The target is an NTF2-related export protein from Protostomia.

Target sequence: MNPNFQNIGTAFTTAYYQAFDSCANGDERGVKISQFYHPDALLIFEDDQKQGKEAICEKIRSLPFQQVQHVITKTDCQPTLDGGVLIMVLGQLQADQDKPLGFSHVFQLRPEAGGTFFIMHEIFRLAVFNFAA

Starting binder sequence: GKSKKEKEKEKEKKRQKYIKKAKELLEKMEKAKTKKERDELYHKFIFLKFEFLALFGENVMDYLDEEYKEIFEKALKEQ

Modelled complex:
């Protein structure tokens, strides 16, 4: 297990949303954010499932907003057996001028040669309670 | 409008700025007198590595001489 998991997880989380939120449009976002993904990464985005870095990049590029801001309320990190990091994020986001929405976001980072980490697994969910009724 | 050549020149200038910042962080880390200061600089360096990856698709460590890599490895072992 990587004893440095907390630094890696928190630094990644900060860098990820800074990169995500600094983009002017979906095309820029897709290119920049794609750099964080392993070629074989898996994404669950609500009920949409994507396999592979290119499919994930297209999903990010096609998100129905130009600007977004994430505000993080909690980040939890755990080391994984492969020397990676499991990350759970809770927060709120505002897409364009829409009302803010709560979200939860899970990343599993894997180490690669040269000491770089890439997203291997990702789950994103808006925190909505429509099914609670 | 900027040409493709001008955009690549600006990108290279930006890459060199980040490499310089990476070296500066490691130099400060080597000179730091307290563990708290070294830990804060270490975190900033890890963050810079992810920034560099997002901007360039590259590992900033590949641009550093062995003396800088040794500073990083020493700090890593301290964590």
């Amino acid at each position: 297990m990587n004893p440095n998991f907390q630094n890696i997880g928190t630094a990644f989380t900060t860098a990820y949303y800074q990169a995500f939120d600094s983009c002017a449009n979906g095309d820029e976002r897709g290119v920049k954010i794609s750099q964080f993904y392993h070629p074989d990464a898996l994404l669950i985005f609500e009920d949409d499932q994507k396999q592979g870095k290119e499919a994930i990049c297209e999903k990010i590029r096609s998100l129905p907003f130009q600007q977004v801001q994430h505000v993080i309320t909690k980040t939890d990190c755990q080391p994984t057996l492969d020397g990676g990091v499991l990350i759970m994020v809770l927060g709120q986001l505002q897409a364009d001028q829409d009302k803010p929405l709560g979200f939860s976001h899970v990343f599993q980072l894997r180490p690669e040669a040269g000491g770089t980490f890439f997203i291997m697994h990702e789950i994103f969910r808006l925190a909505v309670f429509n099914f609670a009724a | 409008g900027k040409s493709k050549k001008e955009k690549e020149k600006e990108k290279e200038k930006k890459r060199q700025k980040y490499i310089k910042k990476a070296k500066e962080l490691l130099e400060k880390m080597e000179k730091a007198k307290t563990k708290k200061e070294r830990d804060e600089l270490y975190h900033k360096f890890i963050f810079l590595k992810f920034e560099f990856l997002a901007l360039f698709g590259e590992n900033v460590m590949d641009y550093l001489d062995e003396e800088y890599k040794e500073i990083f490895e020493k700090a890593l072992k301290e964590q």

All structures and effects described here are computed predictions, and none has been confirmed by experiment.

## Candidate 1: A54L/L76F

A54L/L76F is predicted to be strongly deleterious. In the starting design, which serves as the template, A54 on helix 2 rests against target F36, while L76 on helix 3 grazes target N4. Both replacements add bulk, and no reliable complex emerges. Crowding is plausible, though either edit could be responsible.

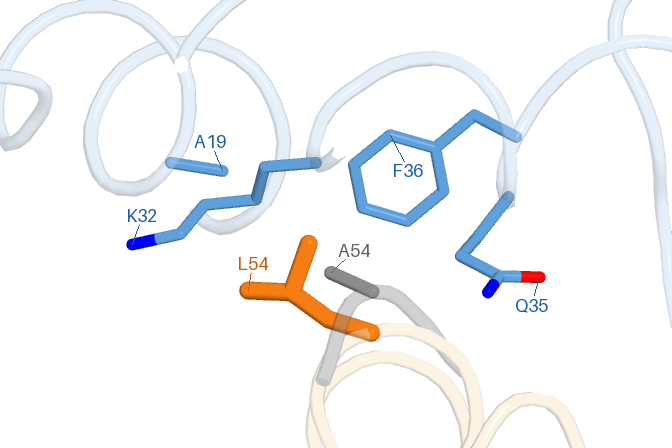
A54L beside target K32, Q35 and F36, with the old side chain gray, the new one orange and target residues blue. The close-ups each come from a single predicted structure, whose polar contacts are dashed; the text goes by what most predictions agree on, which may be fewer bonds.

## Candidate 2: Y42E/L76M

The predicted effect of Y42E/L76M is neutral. Y42, on helix 2, lies against target N4 and N7 and hydrogen-bonds to N4, whereas glutamate only brushes N7. M76 meets N4 and forms a backbone hydrogen bond with it, perhaps offsetting the loss. The template stays.

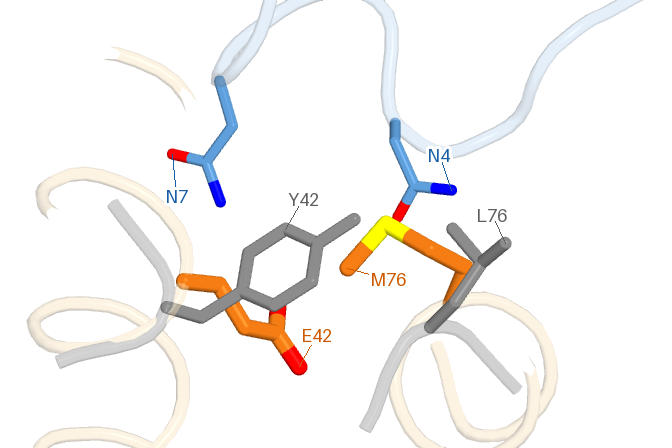
Y42E/L76M with target N4 and N7.

## Candidate 3: H43E/I46L

H43E/I46L, both on helix 2, is predicted to be beneficial. E43 keeps the histidine's hydrogen bond to target N7 and its contact with T10, while L46 shifts from target A11 to N7 and I8. Binder D39 gains a bond to N7 as binder Q79 loses one. A closer fit around this asparagine may explain the pair's gain, and the candidate becomes the template.

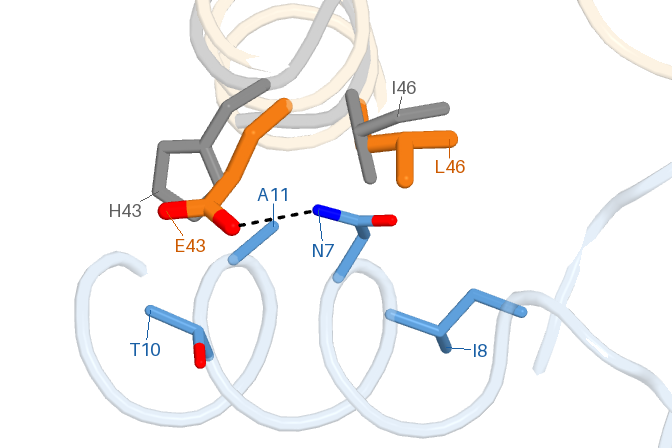
H43E/I46L with target N7, I8, T10 and A11.

## Candidate 4: K49M/G57D

K49M/G57D is predicted to be strongly deleterious, leaving no credible binding mode. Methionine cannot make the hydrogen bond from K49, on helix 2, to the backbone of target G115. Aspartate adds charge and restricts the loop at G57, near target Q35. This pair alone cannot separate the two effects.

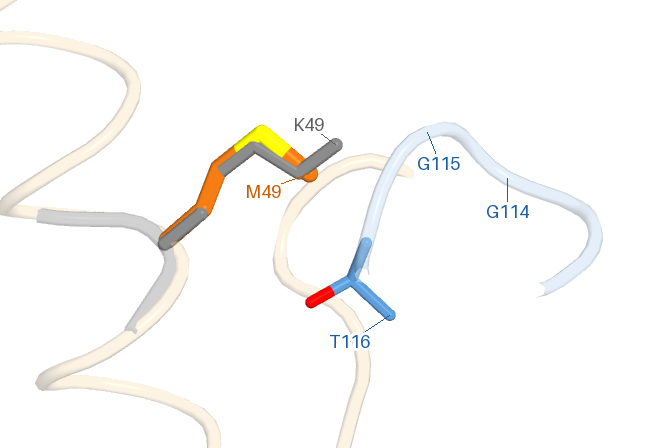
K49M with target G114, G115 and T116.

## Candidate 5: L46V/F47Y

For L46V/F47Y, the prediction is deleterious. The shorter V46 trades target N7 for A11, and Y47 retains the phenylalanine's contacts with target T14 and A15 while adding A11. Hydrogen bonds from binder D39, Y42 and E51 to target N7, N4 and Q18, respectively, disappear, suggesting that helix 2 sits less well.

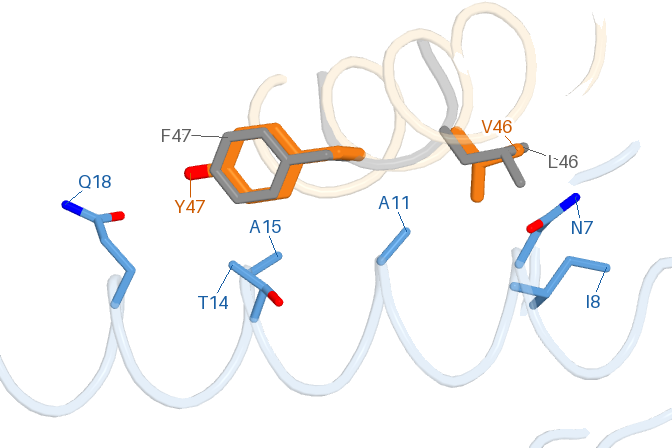
L46V/F47Y with target N7, I8, A11, T14, A15 and Q18.

## Candidate 6: D39E/F50G

D39E/F50G is predicted to be strongly deleterious. In the template, D39 bonds to target N7, and F50 projects from helix 2 into a hydrophobic pocket formed by target I8, A11, F12, A15, F36 and F117. The candidate has no dependable docked structure. Glycine would empty the pocket and weaken the helix, making it the likelier cause.

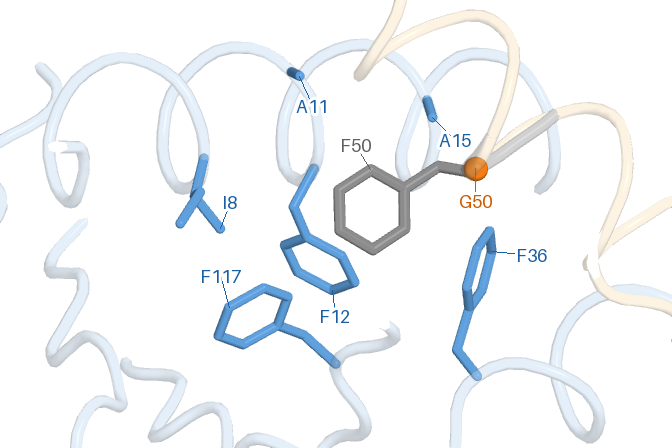
F50G, laid onto the earlier design's pose, with target I8, A11, F12, A15, F36 and F117.

## Candidate 7: L46S/N59Q

L46S/N59Q is predicted to be neutral. S46 only skims target I8 and A11. In the loop, Q59 touches target T116 but lacks the asparagine's hydrogen bonds to T116 and the G114 backbone. New contacts, including a bond from binder R38 to target N4, may compensate. Neither original side chain appears essential.

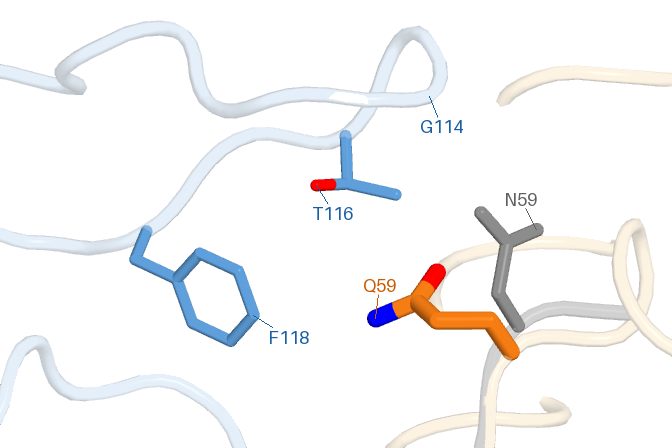
N59Q with target G114, T116 and F118.

## Candidate 8: Y42F/F72Y

Y42F/F72Y is predicted to be beneficial and becomes the template. F42 loses the hydrogen bond to target N4 but stays against N4 and N7. Position 72 on helix 3, previously without a steady contact, now hydrogen-bonds to the target G115 backbone, while K49 gives up its own bond there. The backbones of binder A75 and L76 also bond to N4, so the pair may help by engaging helix 3.

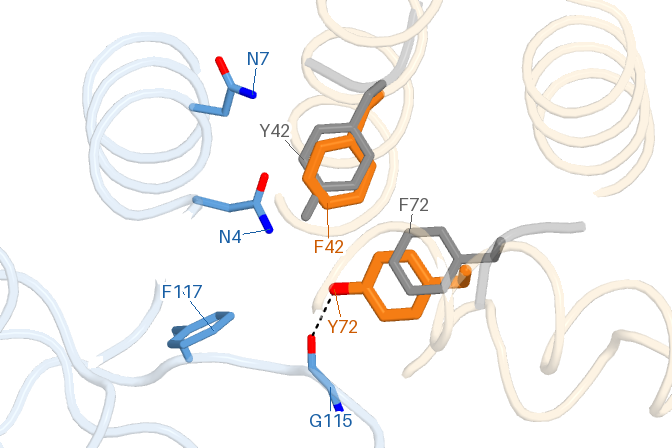
Y42F/F72Y with target N4, N7, G115 and F117.

## Candidate 9: F50M/K77R

The prediction for F50M/K77R is strongly deleterious, with no trustworthy complex. K77R conserves the charge of a helix 3 residue that scarcely reaches target P3 and N4. Suspicion therefore falls on F50M: flexible methionine may be a poor substitute for a flat ring among target F12, F36 and F117.

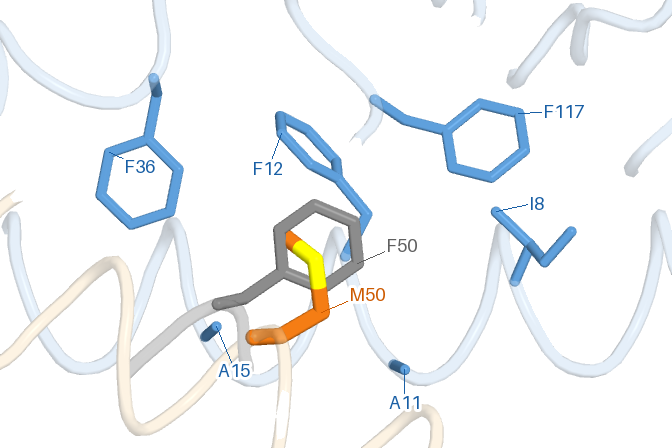
F50M with target I8, A11, F12, A15, F36 and F117.

## Candidate 10: E43M/E51Y

E43M/E51Y has a neutral predicted effect. M43 keeps contact with target N7 and T10 and adds A11. On the same helix, Y51 replaces a hydrogen bond to target Q18 with packing against Q18 and A19. Binder K49 regains its bond to target G115 as Y72 loses its own. These exchanges seem to balance, so neither position strictly needs a charge.

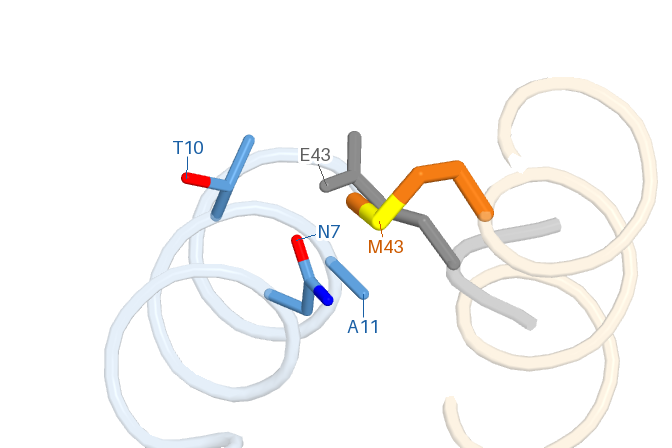
E43M with target N7, T10 and A11.

## Candidate 11: E43D/E78Q

E43D/E78Q is predicted to be deleterious. The shorter D43 hydrogen-bonds to target N7 but no longer reaches T10. In the binder's tail, Q78 lacks the backbone bond that E78 makes to target N4, and binder E51 loses its bond to target Q18. Since methionine is tolerated at 43, reach may matter more there than charge.

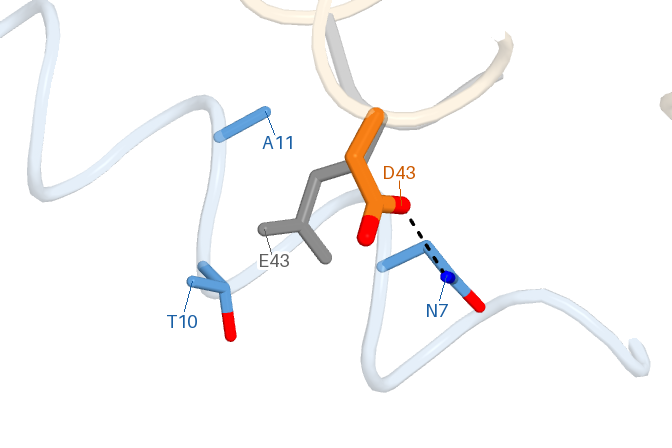
E43D with target N7, T10 and A11.

## Candidate 12: Y72F/E78Q

Y72F/E78Q is predicted to be neutral. F72 still lies against target G115 without the hydrogen bond, and Q78 again loses the backbone bond to target N4. The tyrosine hydroxyl thus seems dispensable, and the tolerance of E78Q points toward E43D as the problem in candidate 11.

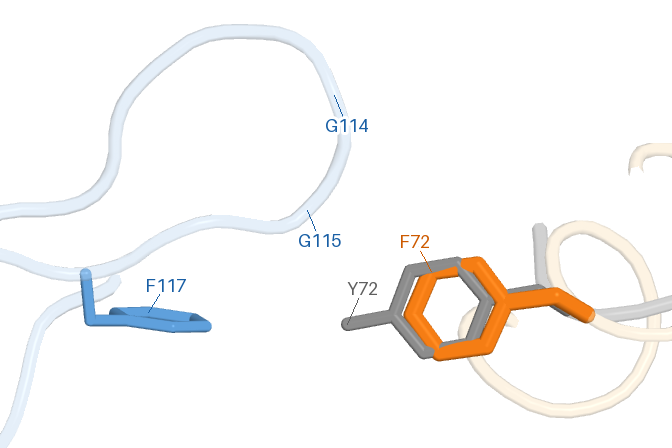
Y72F with target G114, G115 and F117.

## Candidate 13: E43T/L76A

With E43T/L76A, the predicted effect is strongly deleterious, and the binder cannot be placed reliably. Threonine is short and beta-branched where E43 spans target N7 and T10. Alanine removes most of the side chain of L76, whose backbone bonds to target N4. Either truncation could loosen the interface.

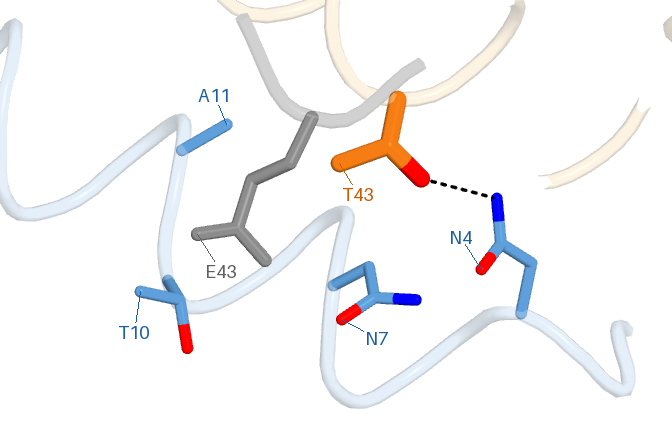
E43T with target N4, N7, T10 and A11.

## Candidate 14: L46F/Q79E

L46F/Q79E is neutral in the prediction. F46 keeps target I8 and exchanges N7 for F117, while the terminal residue stays against target P3. Position 46 apparently has room for a ring, but the added hydrophobic surface brings no net gain in this pairing.

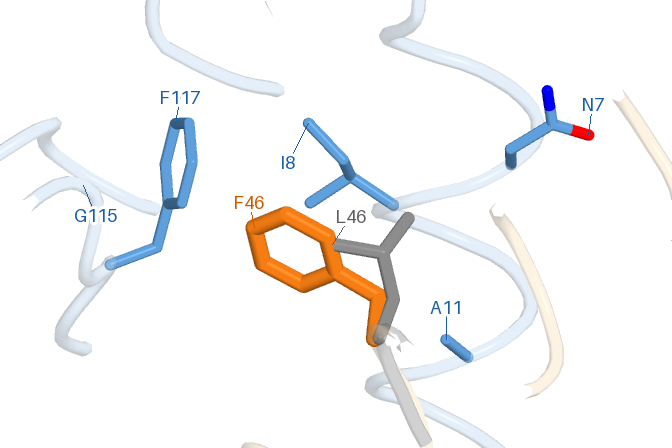
L46F with target N7, I8, A11, G115 and F117.

## Candidate 15: F47L/K49T

F47L/K49T is also predicted to be neutral. Leucine covers target T14 and A15 as phenylalanine does, suggesting that this surface needs no aromatic partner. T49 gives up the lysine's contact with target T116, and binder E51 loses its bond to target Q18, without evident net cost.

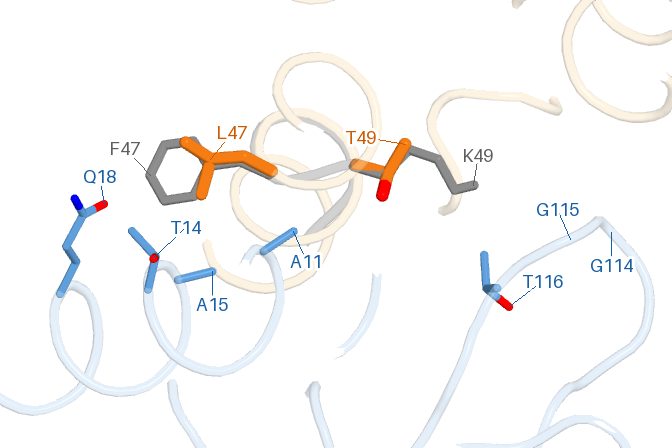
F47L/K49T with target T14, A15, Q18, G115 and T116.

## Candidate 16: K49M/K77N

K49M/K77N is predicted to be beneficial and becomes the template. M49 lies against target T116 as lysine does, and N77 remains at the fringe of target P3 and N4. The contacts do not explain the gain, although both edits remove a positive charge. The result makes G57D the likelier culprit in candidate 4, albeit on a different template.

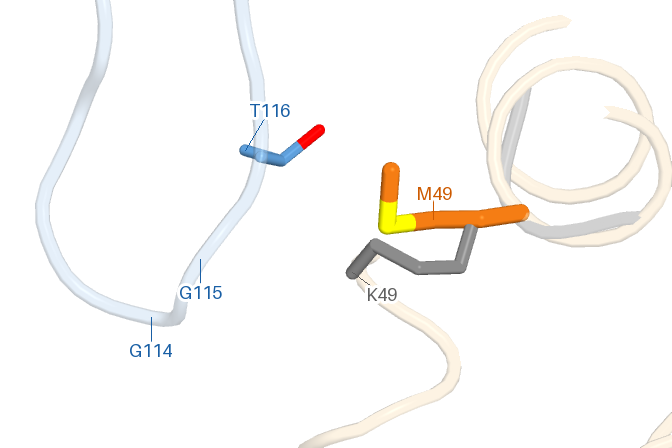
K49M with target G114, G115 and T116.

## Candidate 17: F42V/M49P

The predicted effect of F42V/M49P is strongly deleterious. V42 loses target N7 and hardly reaches N4, while P49 leaves target T116. Binder E43, E51 and L76 lose contacts with target T10, Q18 and F117, respectively. Since other edits that shed contacts at 42 and 49 are tolerated, proline may be distorting helix 2, though valine could contribute.

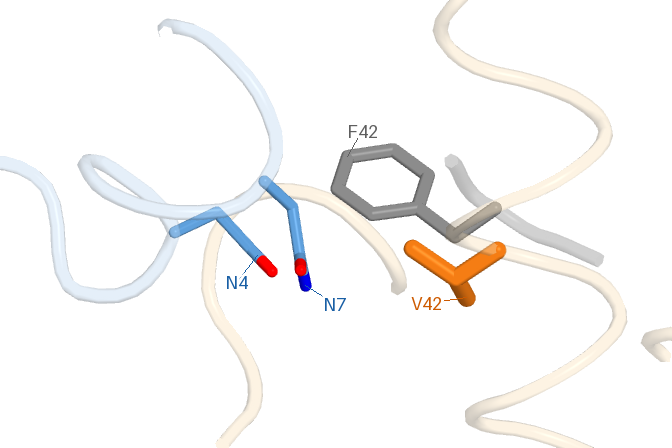
F42V with target N4 and N7.

## Candidate 18: M49N/E73L

M49N/E73L is predicted to be neutral. N49 only grazes target T116, L73 on helix 3 stays marginal to target G115, and binder L76 gains contact with G115. Methionine therefore seems unnecessary at 49, and the template stays.

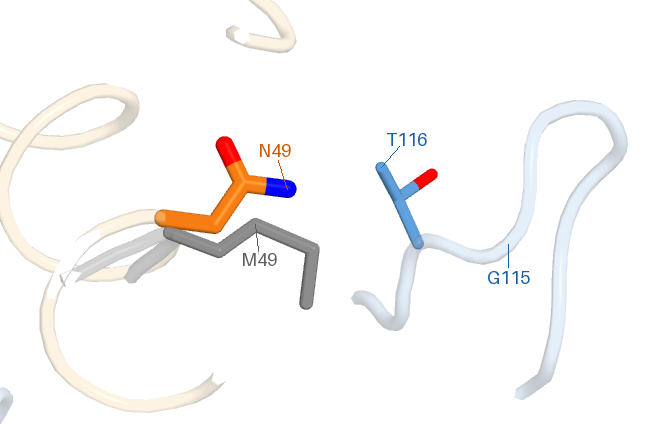
M49N with target G115 and T116.

## What the predictions favor

The best design is candidate 16, carrying Y42F/H43E/I46L/K49M/F72Y/K77N. Its modelled interface is confident, and it is predicted to be a large improvement on the start.

Final binder sequence: GKSKKEKEKEKEKKRQKYIKKAKELLEKMEKAKTKKERDELFEKFLFLMFEFLALFGENVMDYLDEEYKEIYEKALNEQ

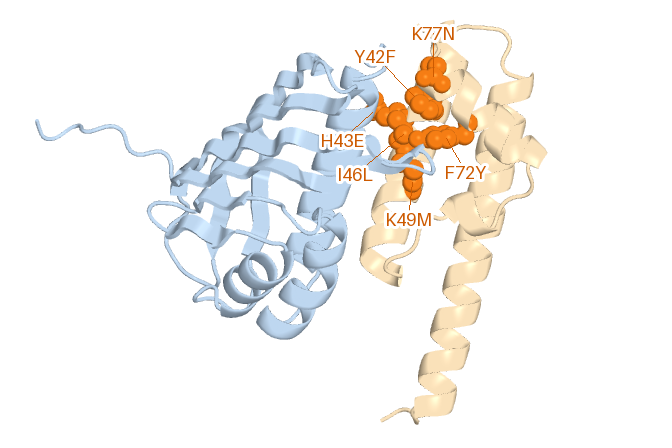
The final complex, with the target pale blue, the binder pale orange and side chains that differ from the start as orange spheres.

The predictions favor an intact helix 2 with phenylalanine at 50, set against target A11, F12, F36 and F117. Beside it, binder L53 meets target Q35, F36 and F118, and the small A54 adjoins F36. Position 47 suits phenylalanine or leucine over target T14 and A15. Along the target helix bearing N7, I8 and T10, the favored binder combination is phenylalanine at 42, a long side chain such as glutamate or methionine at 43, and leucine or phenylalanine at 46.

Helix 3 adds an aromatic residue at 72 against target G115, L76 against target F117, and backbone hydrogen bonds to target N4. Binder positions 49, 51 and 59 accept substitutions that sacrifice individual contacts.

The edits to avoid, each inferred from a paired change, are replacing F50, shortening residue 43, placing proline in helix 2 and putting aspartate at 57. Extra bulk at 54, a large size change at 76, valine at 42 and the L46V/F47Y pair also warrant caution.